Mutating an antibody Fv against a Bacillaceae RNA-binding protein

The target was an RNA-binding protein from Bacillaceae, or possibly one domain of it: MHQLKTVEPYFAAVVRGDKTFEVRKFDRDYQIGDFLDLVHYNPETNQLGKRVTRRITYMLTDQPYVPEGYVILGMVDDVIAIPF

The starting Fv, with heavy (H:) and light (L:) chains each numbered sequentially and target residues left unprefixed, was: VH: EVKLHQSGAELVNPGASVKISCKAPGYTLTTYTFEWVKQRPGHGLEWIGEIDSDDGALNYNEKFKDKATFTADTSSNTAYMQLSSLTSDDSAVYYCAKDYVIYWGQGTTVTVSS VL: DIELTQSPSSMYASLGERVTITCKASQDVGHHFNWFQQKPGKSPKTLIYHASYLLDGVPSRFSGSGSGQDYSLIISSLEFEDMGIYYCLQNYNPPFTFGGGTKLELK

Here is the predicted structure of the unmutated complex.
């Protein structure tokens, strides 16, 4: 599980399902199938908030489309809400 | 198994302060976040809050914001919780935890003499 | 705050019995849900994280299920060492909150 601090407006876009990718420094060992824990972060107050989980389904590092030292992580919501 | 080591039991006077430490192993964990939990008979478990030991990002449970103060030392993988203005209601076992309360410390018993 | 209603508060069960403990959250917690066990005088031990994932070293007779607001811990065949108190926890939205616990005793 990789914790990623996520600021607005990007956090809300992920929660809505509009933003299905993350652009991050490739500073840790991301693998397809790993979970991302996207945590709401307010940099003005340095406060953590609520979280959503996504699963990495694709990784793009191909230059010149992705800057050196960065990765684009394609992700899905692996959680399905099922009424009981 | 991830093992968190907490500082030893405390017997303290009312009105005093106490500082509890929680040391994580020096190997890779998935987060830098430490959580603190209070346990008393009849009151269940209560989350006190969290600190990110890398940059000091915080979240206090509103119920404890005037009671607890978190600090951390990234170089030693150690988090601290200070409890102030102690009363008998603060007598409890305090746990640290990591990775959003997946790994638990052994607990620190604080007893406030009355 | 997200309230967790755990049931039952206590139960007796026989060796080899299937045991189910339930927890209902006051709102959708998006699988941000843990189950842990605490034996008398011991620190908590997490069994299940993210609603259904078994923590390494936990016996496979333990499983977790549920989504949205309704979550369950299942012990497929109760063993002697499974006595203790079981708790649910939501770690979705601060403050993180706990169920009231279920005391599990052998008959």
């Amino acid at each position: 599980m990789h914790q990623l601090k996520t600021v607005e407006p990007y956090f809300a876009a992920v929660v809505r399902g509009d933003k299905t990718f993350e652009v991050r420094k490739f500073d840790r060992d991301y693998q397809i199938g790993d979970f991302l824990d996207l945590v709401h972060y307010n940099p003005e107050t340095n406060q953590l908030g609520k979280r959503v989980t996504r699963r990495i389904t694709y990784m793009l590092t191909d230059q010149p489309y992705v800057p050196e030292g960065y990765v684009i992580l394609g992700m899905v919501d692996d959680v399905i809400a099922i009424p009981f | 198994e991830v093992k968190l080591h907490q500082s030893g039991a405390e017997l303290v006077n009312p009105g005093a302060s106490v500082k509890i430490s929680c040391k994580a192993p020096g190997y890779t964990l998935t987060t830098y976040t430490f959580e603190w939990v209070k346990q008393r008979p009849g009151h269940g478990l209560e989350w006190i809050g969290e600190i990110d030991s890398d940059d000091g990002a915080l979240n206090y449970n509103e119920k404890f914001k005037d009671k607890a103060t978190f600090t951390a030392d990234t170089s030693s993988n150690t988090a601290y919780m200070q409890l102030s203005s102690l009363t008998s209601d603060d007598s409890a076992v305090y746990y640290c935890a990591k990775d959003y309360v997946i790994y638990w410390g052994q607990g620190t018993t604080v007893t406030v003499s009355s | 705050d997200i309230e967790l209603t755990q049931s039952p508060s206590s139960m007796y069960a026989s060796l080899g019995e299937r045991v189910t403990i339930t927890c209902k959250a006051s709102q959708d917690v998006g699988h941000h849900f843990n189950w842990f066990q605490q034996k008398p005088g011991k620190s908590p031990k997490t069994l299940i994280y993210h609603a259904s994932y078994l923590l390494d070293g936990v016996p496979s007779r333990f499983s977790g299920s549920g989504s949205g607001q309704d979550y369950s811990l299942i012990i497929s065949s109760l063993e002697f060492e499974d006595m203790g108190i079981y708790y649910c926890l939501q770690n979705y939205n601060p403050p993180f909150t706990f169920g009231g616990g279920t005391k599990l005793e052998l008959k």

All structures and outcomes here are a model's predictions, plausible but never checked by experiment.

The first candidate changed T to I at position H:33 and L to N at position H:58. The threonine had hydrogen-bonded to Q3, and the leucine had paired backbone to backbone with N46 and L48. The calculation favored this candidate, which became the template for further mutations. H:I33 packed against Q3 and L48, while H:N58 kept the pairing. Better nonpolar cover for L48 may have helped, though neither mutation was tested alone.

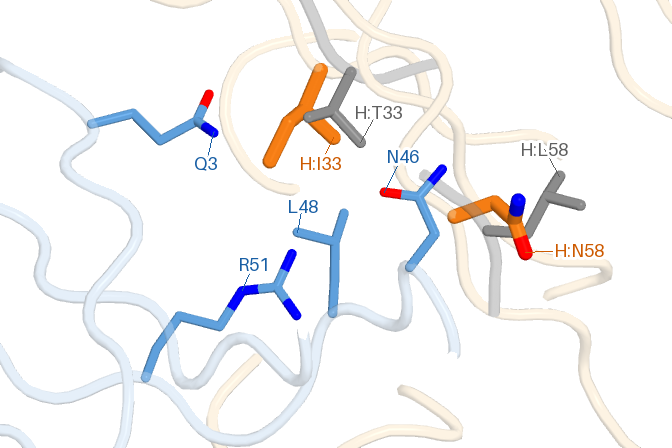
T to I at H:33 and L to N at H:58 near Q3, N46, L48 and R51, with old side chains gray, new ones orange and target residues blue. Throughout, dashed lines are the polar contacts of just the one model drawn; the text goes by what most predictions agree on, which may be fewer bonds.

Next came N back to L at position H:58, in the backbone pairing, and Y to F at position L:53, which rested on F35. By the model, binding became less likely, so the template stayed. Both contacts survived, but H:A57 lost touch with Y41. Either residue might be better polar, although the contacts offered little explanation.

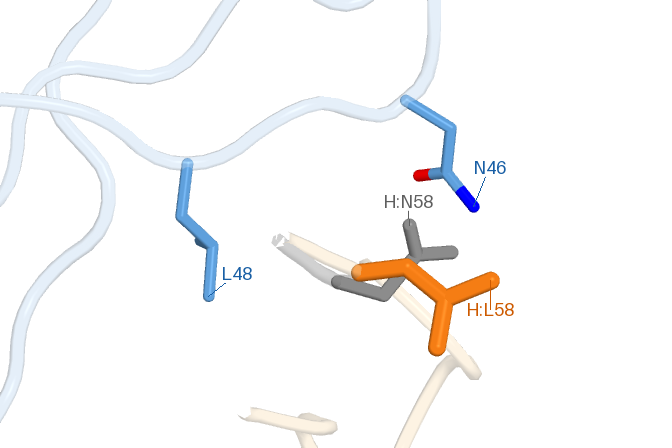
N to L at H:58, beside N46 and L48.

A single mutation, H to R at position L:32, replaced a histidine that lay against R51, V52 and T53 and hydrogen-bonded to the R51 backbone. This was favored by the calculation and became the template. The arginine formed a salt bridge with D37 and a hydrogen bond to T53. Reaching the acid with a long, positive side chain probably outweighed repulsion from nearby R51.

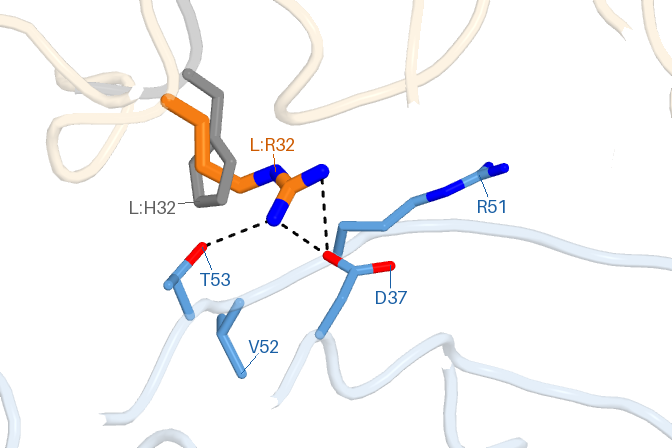
H to R at L:32, with D37, R51, V52 and T53.

The mutation I to V at position H:102 shortened a residue that only grazed M1. The calculation was indifferent, and the template stood. Valine made no lasting contact, suggesting that this edge mattered little.

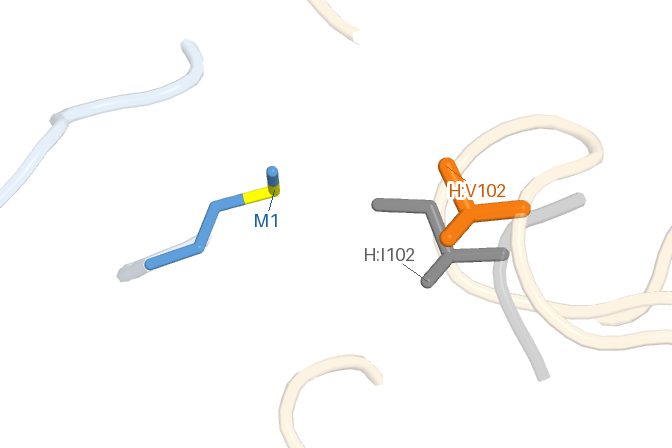
I to V at H:102, near M1.

Another candidate combined L to F at position H:29, which had no stable target contact, with D to T at position H:52, which formed a salt bridge with K5. It was disfavored by the calculation and dropped. H:F29 stayed clear of the target, and H:T52 merely brushed K5 and L48. Losing the charge pair was the likeliest cause.

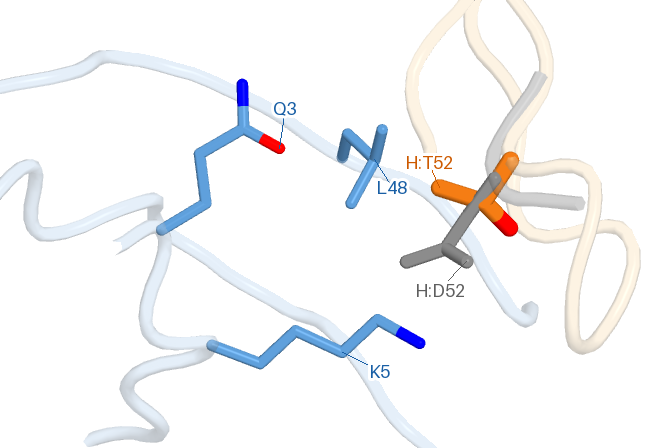
D to T at H:52, with Q3, K5 and L48.

The same aspartate went from D to P at position H:52, alongside Y to F at position H:100. That tyrosine had touched M1, Q3, V39 and R51 and hydrogen-bonded to D37. The model rated this candidate far less likely to bind, and it was discarded. Proline packed on L48 with no bridge to K5, phenylalanine could not hydrogen-bond to D37, and the H:N58 backbone pairing disappeared. Rigid proline may have distorted the loop, compounding the polar losses.

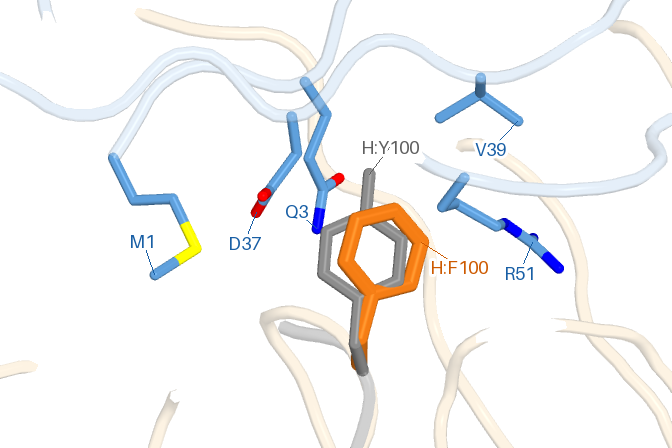
Y to F at H:100, among M1, Q3, D37, V39 and R51.

The mutation Y to L at position H:100 again removed the D37-bonded tyrosine, now with N to D at position H:59, whose amide had bonded to the L48 backbone. Predicted binding hardly moved, leaving the template in place. H:L100 packed on M1, D37 and R51, and H:D59 on L48. Neither the ring nor the two hydrogen bonds appeared essential, though new contacts elsewhere may have compensated.

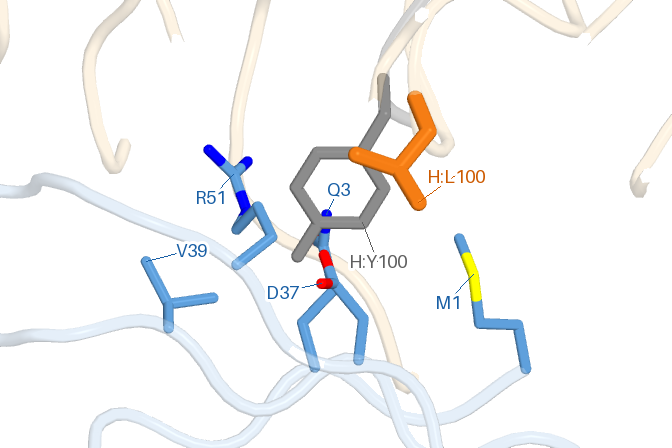
Y to L at H:100, among M1, Q3, D37, V39 and R51.

That tyrosine was then changed from Y to S at position H:100, together with Y to E at position L:53, where the ring had packed on F35 and hydrogen-bonded to D78. The calculation favored the pair, making it the new template. H:S100 hydrogen-bonded to both Q3 and D37, and L:E53 still touched F35. A small hydroxyl side chain may have suited the polar patch better than a bulky ring.

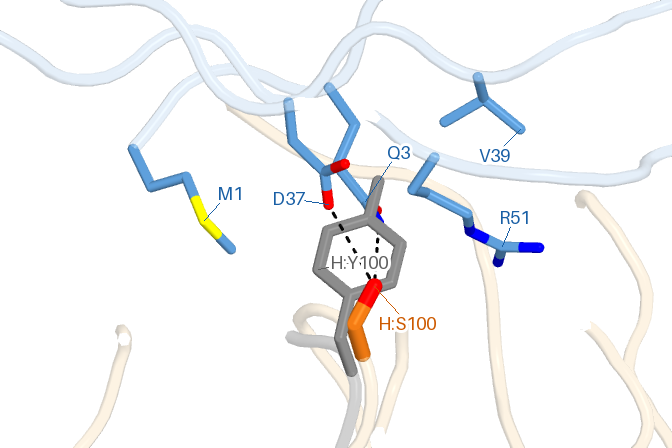
Y to S at H:100, among M1, Q3, D37, V39 and R51.

The following candidate carried E to Y at position H:50 and D to N at position H:99. The glutamate had packed on L48 and formed a salt bridge with R51, while the aspartate touched M1. It was less likely to bind, by the model, and was set aside. H:N99 still touched M1, and H:Y50 bonded to the L48 backbone, but the bridge was gone and H:G56 and H:A57 lost contacts. The ring may have crowded that loop, and removing two acids may also have hurt.

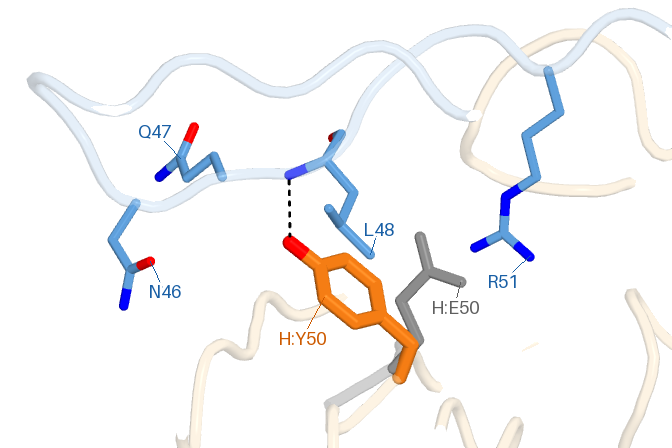
E to Y at H:50, with N46, Q47, L48 and R51.

With T to D at position H:30, the residue replaced had hydrogen-bonded to R28 and the M1 backbone and packed on H2. The calculation showed no real preference, so threonine remained. Aspartate bonded to H2 and the Q3 backbone while holding R28, apparently an even trade.

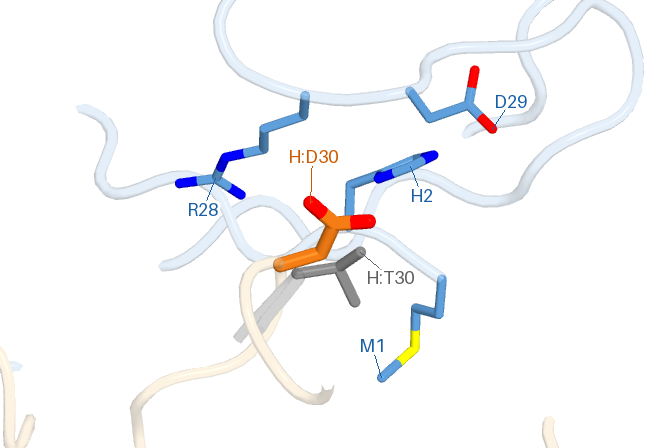
T to D at H:30, near M1, H2, R28 and D29.

The same threonine went from T to Q at position H:30, joined by D to E at position H:55, another partner of K5. The candidate was about as likely to bind, by the model, and was not adopted. H:Q30 scarcely reached R28, while H:E55 kept the salt bridge and H:D54 added one. Either the H:30 contacts counted for little, or the extra bridge offset their loss.

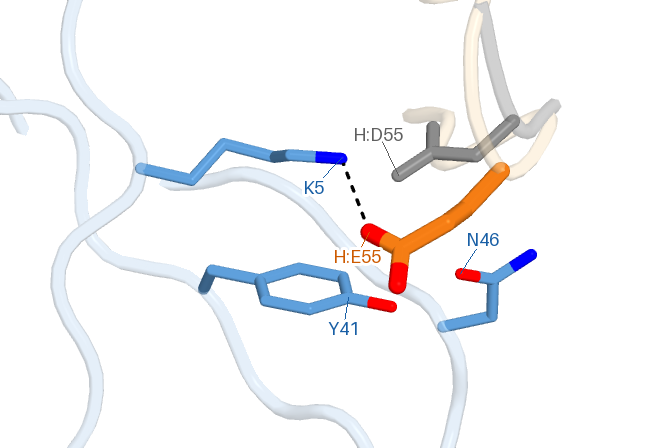
D to E at H:55, with K5, Y41 and N46.

The mutation T to D at position H:30, beside M1, H2 and R28, returned with E back to Y at position L:53, on F35. The calculation neither favored nor disfavored them, and the template held. H:D30 behaved as before, and L:Y53 hydrogen-bonded to R55 and D78. Since H:D30 alone had been neutral, the reversion seemed neutral too, pointing to H:S100 as the main source of the earlier gain.

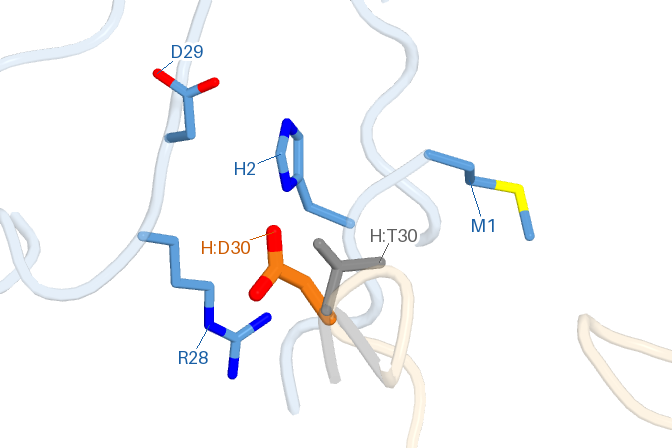
T to D at H:30, shown again with M1, H2, R28 and D29.

A charge reversal, D to R at position H:55, replaced an acid paired with K5, while N to H at position H:59 replaced the amide bonded to the L48 backbone. Modelled binding was much the same, and neither was kept. H:H59 preserved that bond and touched Q47. H:R55 bonded to N46 through its backbone, and H:D54 took over the bridge to K5, probably cushioning the reversal.

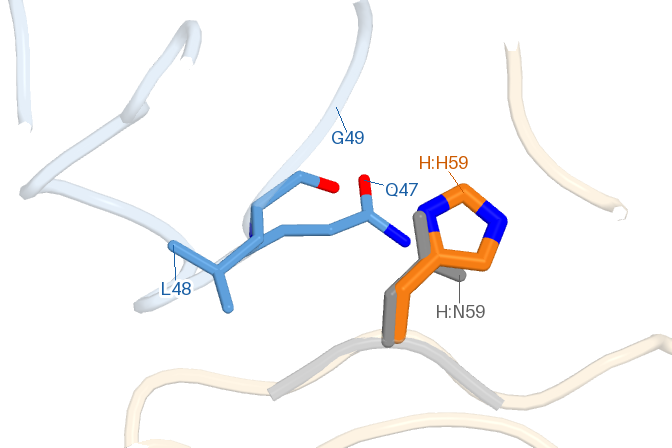
N to H at H:59, beside Q47, L48 and G49.

Next were T to S at position H:31, which lay against Q3, and Y to E at position L:92, which packed on K50 and paired with the R51 backbone. The model saw a tie, so the template was retained. Serine gained a hydrogen bond to Q3, and glutamate a salt bridge with K50. Such bonds may barely repay the cost of displacing water.

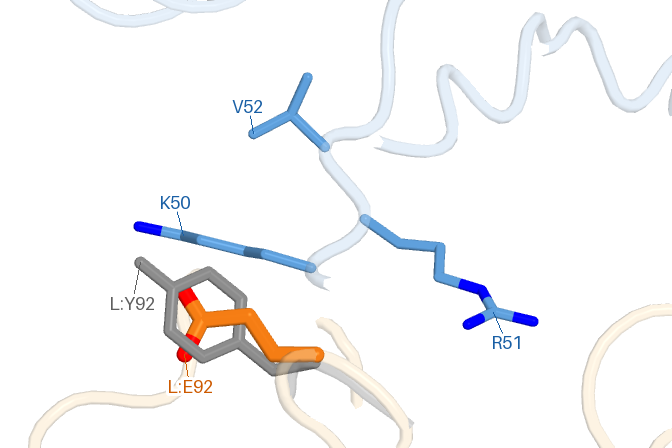
Y to E at L:92, with K50, R51 and V52.

Another candidate changed N to T at position H:58, in the pairing with N46 and L48, and G to H at position L:30, which had no steady contact. It came out level in the calculation and was not carried forward. L:H30 stayed off the target, and H:T58 kept the pairing, as expected of main-chain bonds.

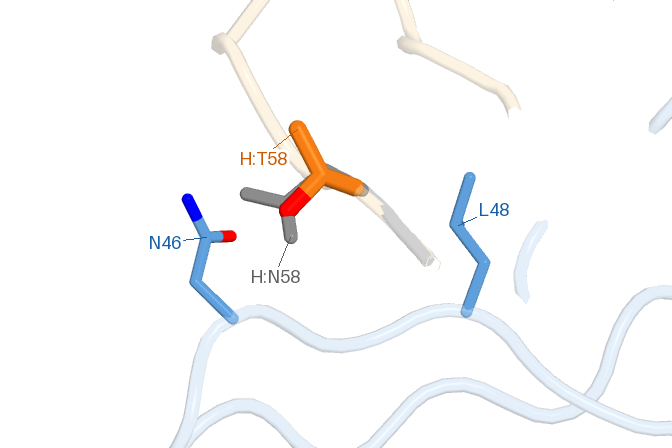
N to T at H:58, beside N46 and L48.

The mutations T to L at position H:31 and E to S at position H:50 replaced a contact with Q3 and the acid that met L48 and R51. Binding was no more or less likely, by the model, and the template stayed. Leucine still packed on Q3, while H:S50 and H:S100 hydrogen-bonded to R51. The salt bridge thus seemed replaceable, consistent with bulk being the trouble with tyrosine here.

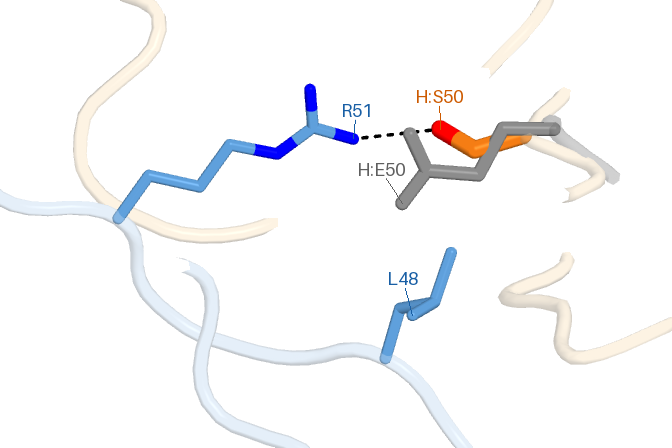
E to S at H:50, with L48 and R51.

The best design carried H:I33, H:N58, H:S100, L:R32 and L:E53. It had a confidently predicted interface and was far more likely to bind than the start, by the model.

Its sequence was: VH: EVKLHQSGAELVNPGASVKISCKAPGYTLTTYIFEWVKQRPGHGLEWIGEIDSDDGANNYNEKFKDKATFTADTSSNTAYMQLSSLTSDDSAVYYCAKDSVIYWGQGTTVTVSS VL: DIELTQSPSSMYASLGERVTITCKASQDVGHRFNWFQQKPGKSPKTLIYHASELLDGVPSRFSGSGSGQDYSLIISSLEFEDMGIYYCLQNYNPPFTFGGGTKLELK

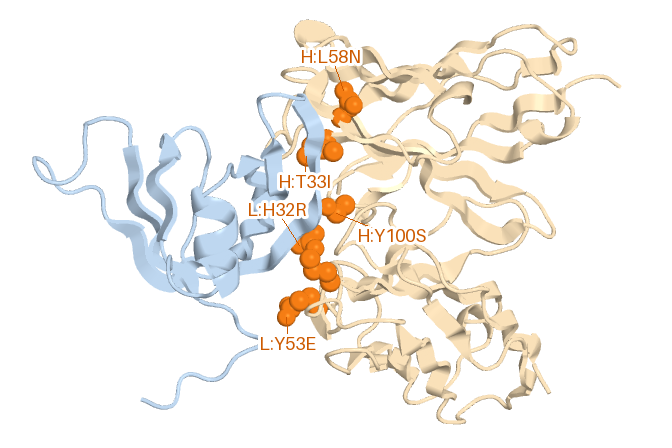
The final complex, with the target pale blue, the binder pale orange and the mutated side chains as orange spheres.

For this target, the predictions favored polar partners for D37: arginine at L:32, the only gain from a lone mutation, and probably serine at H:100. They favored aspartate at H:52 facing K5, and acidic or small polar partners for R51, supplied by H:E35 and H:50. The best design also covered L48 with nonpolar H:I33 and H:A57, and paired with the target backbone at H:58, where asparagine or threonine served, and at L:92.

The predictions argued against removing the H:52 acid, especially for proline, and against tyrosine at H:50, although each was tested only beside a second mutation. Extra polar bonds at H:30, H:31, L:53 and L:92 brought no clear predicted benefit.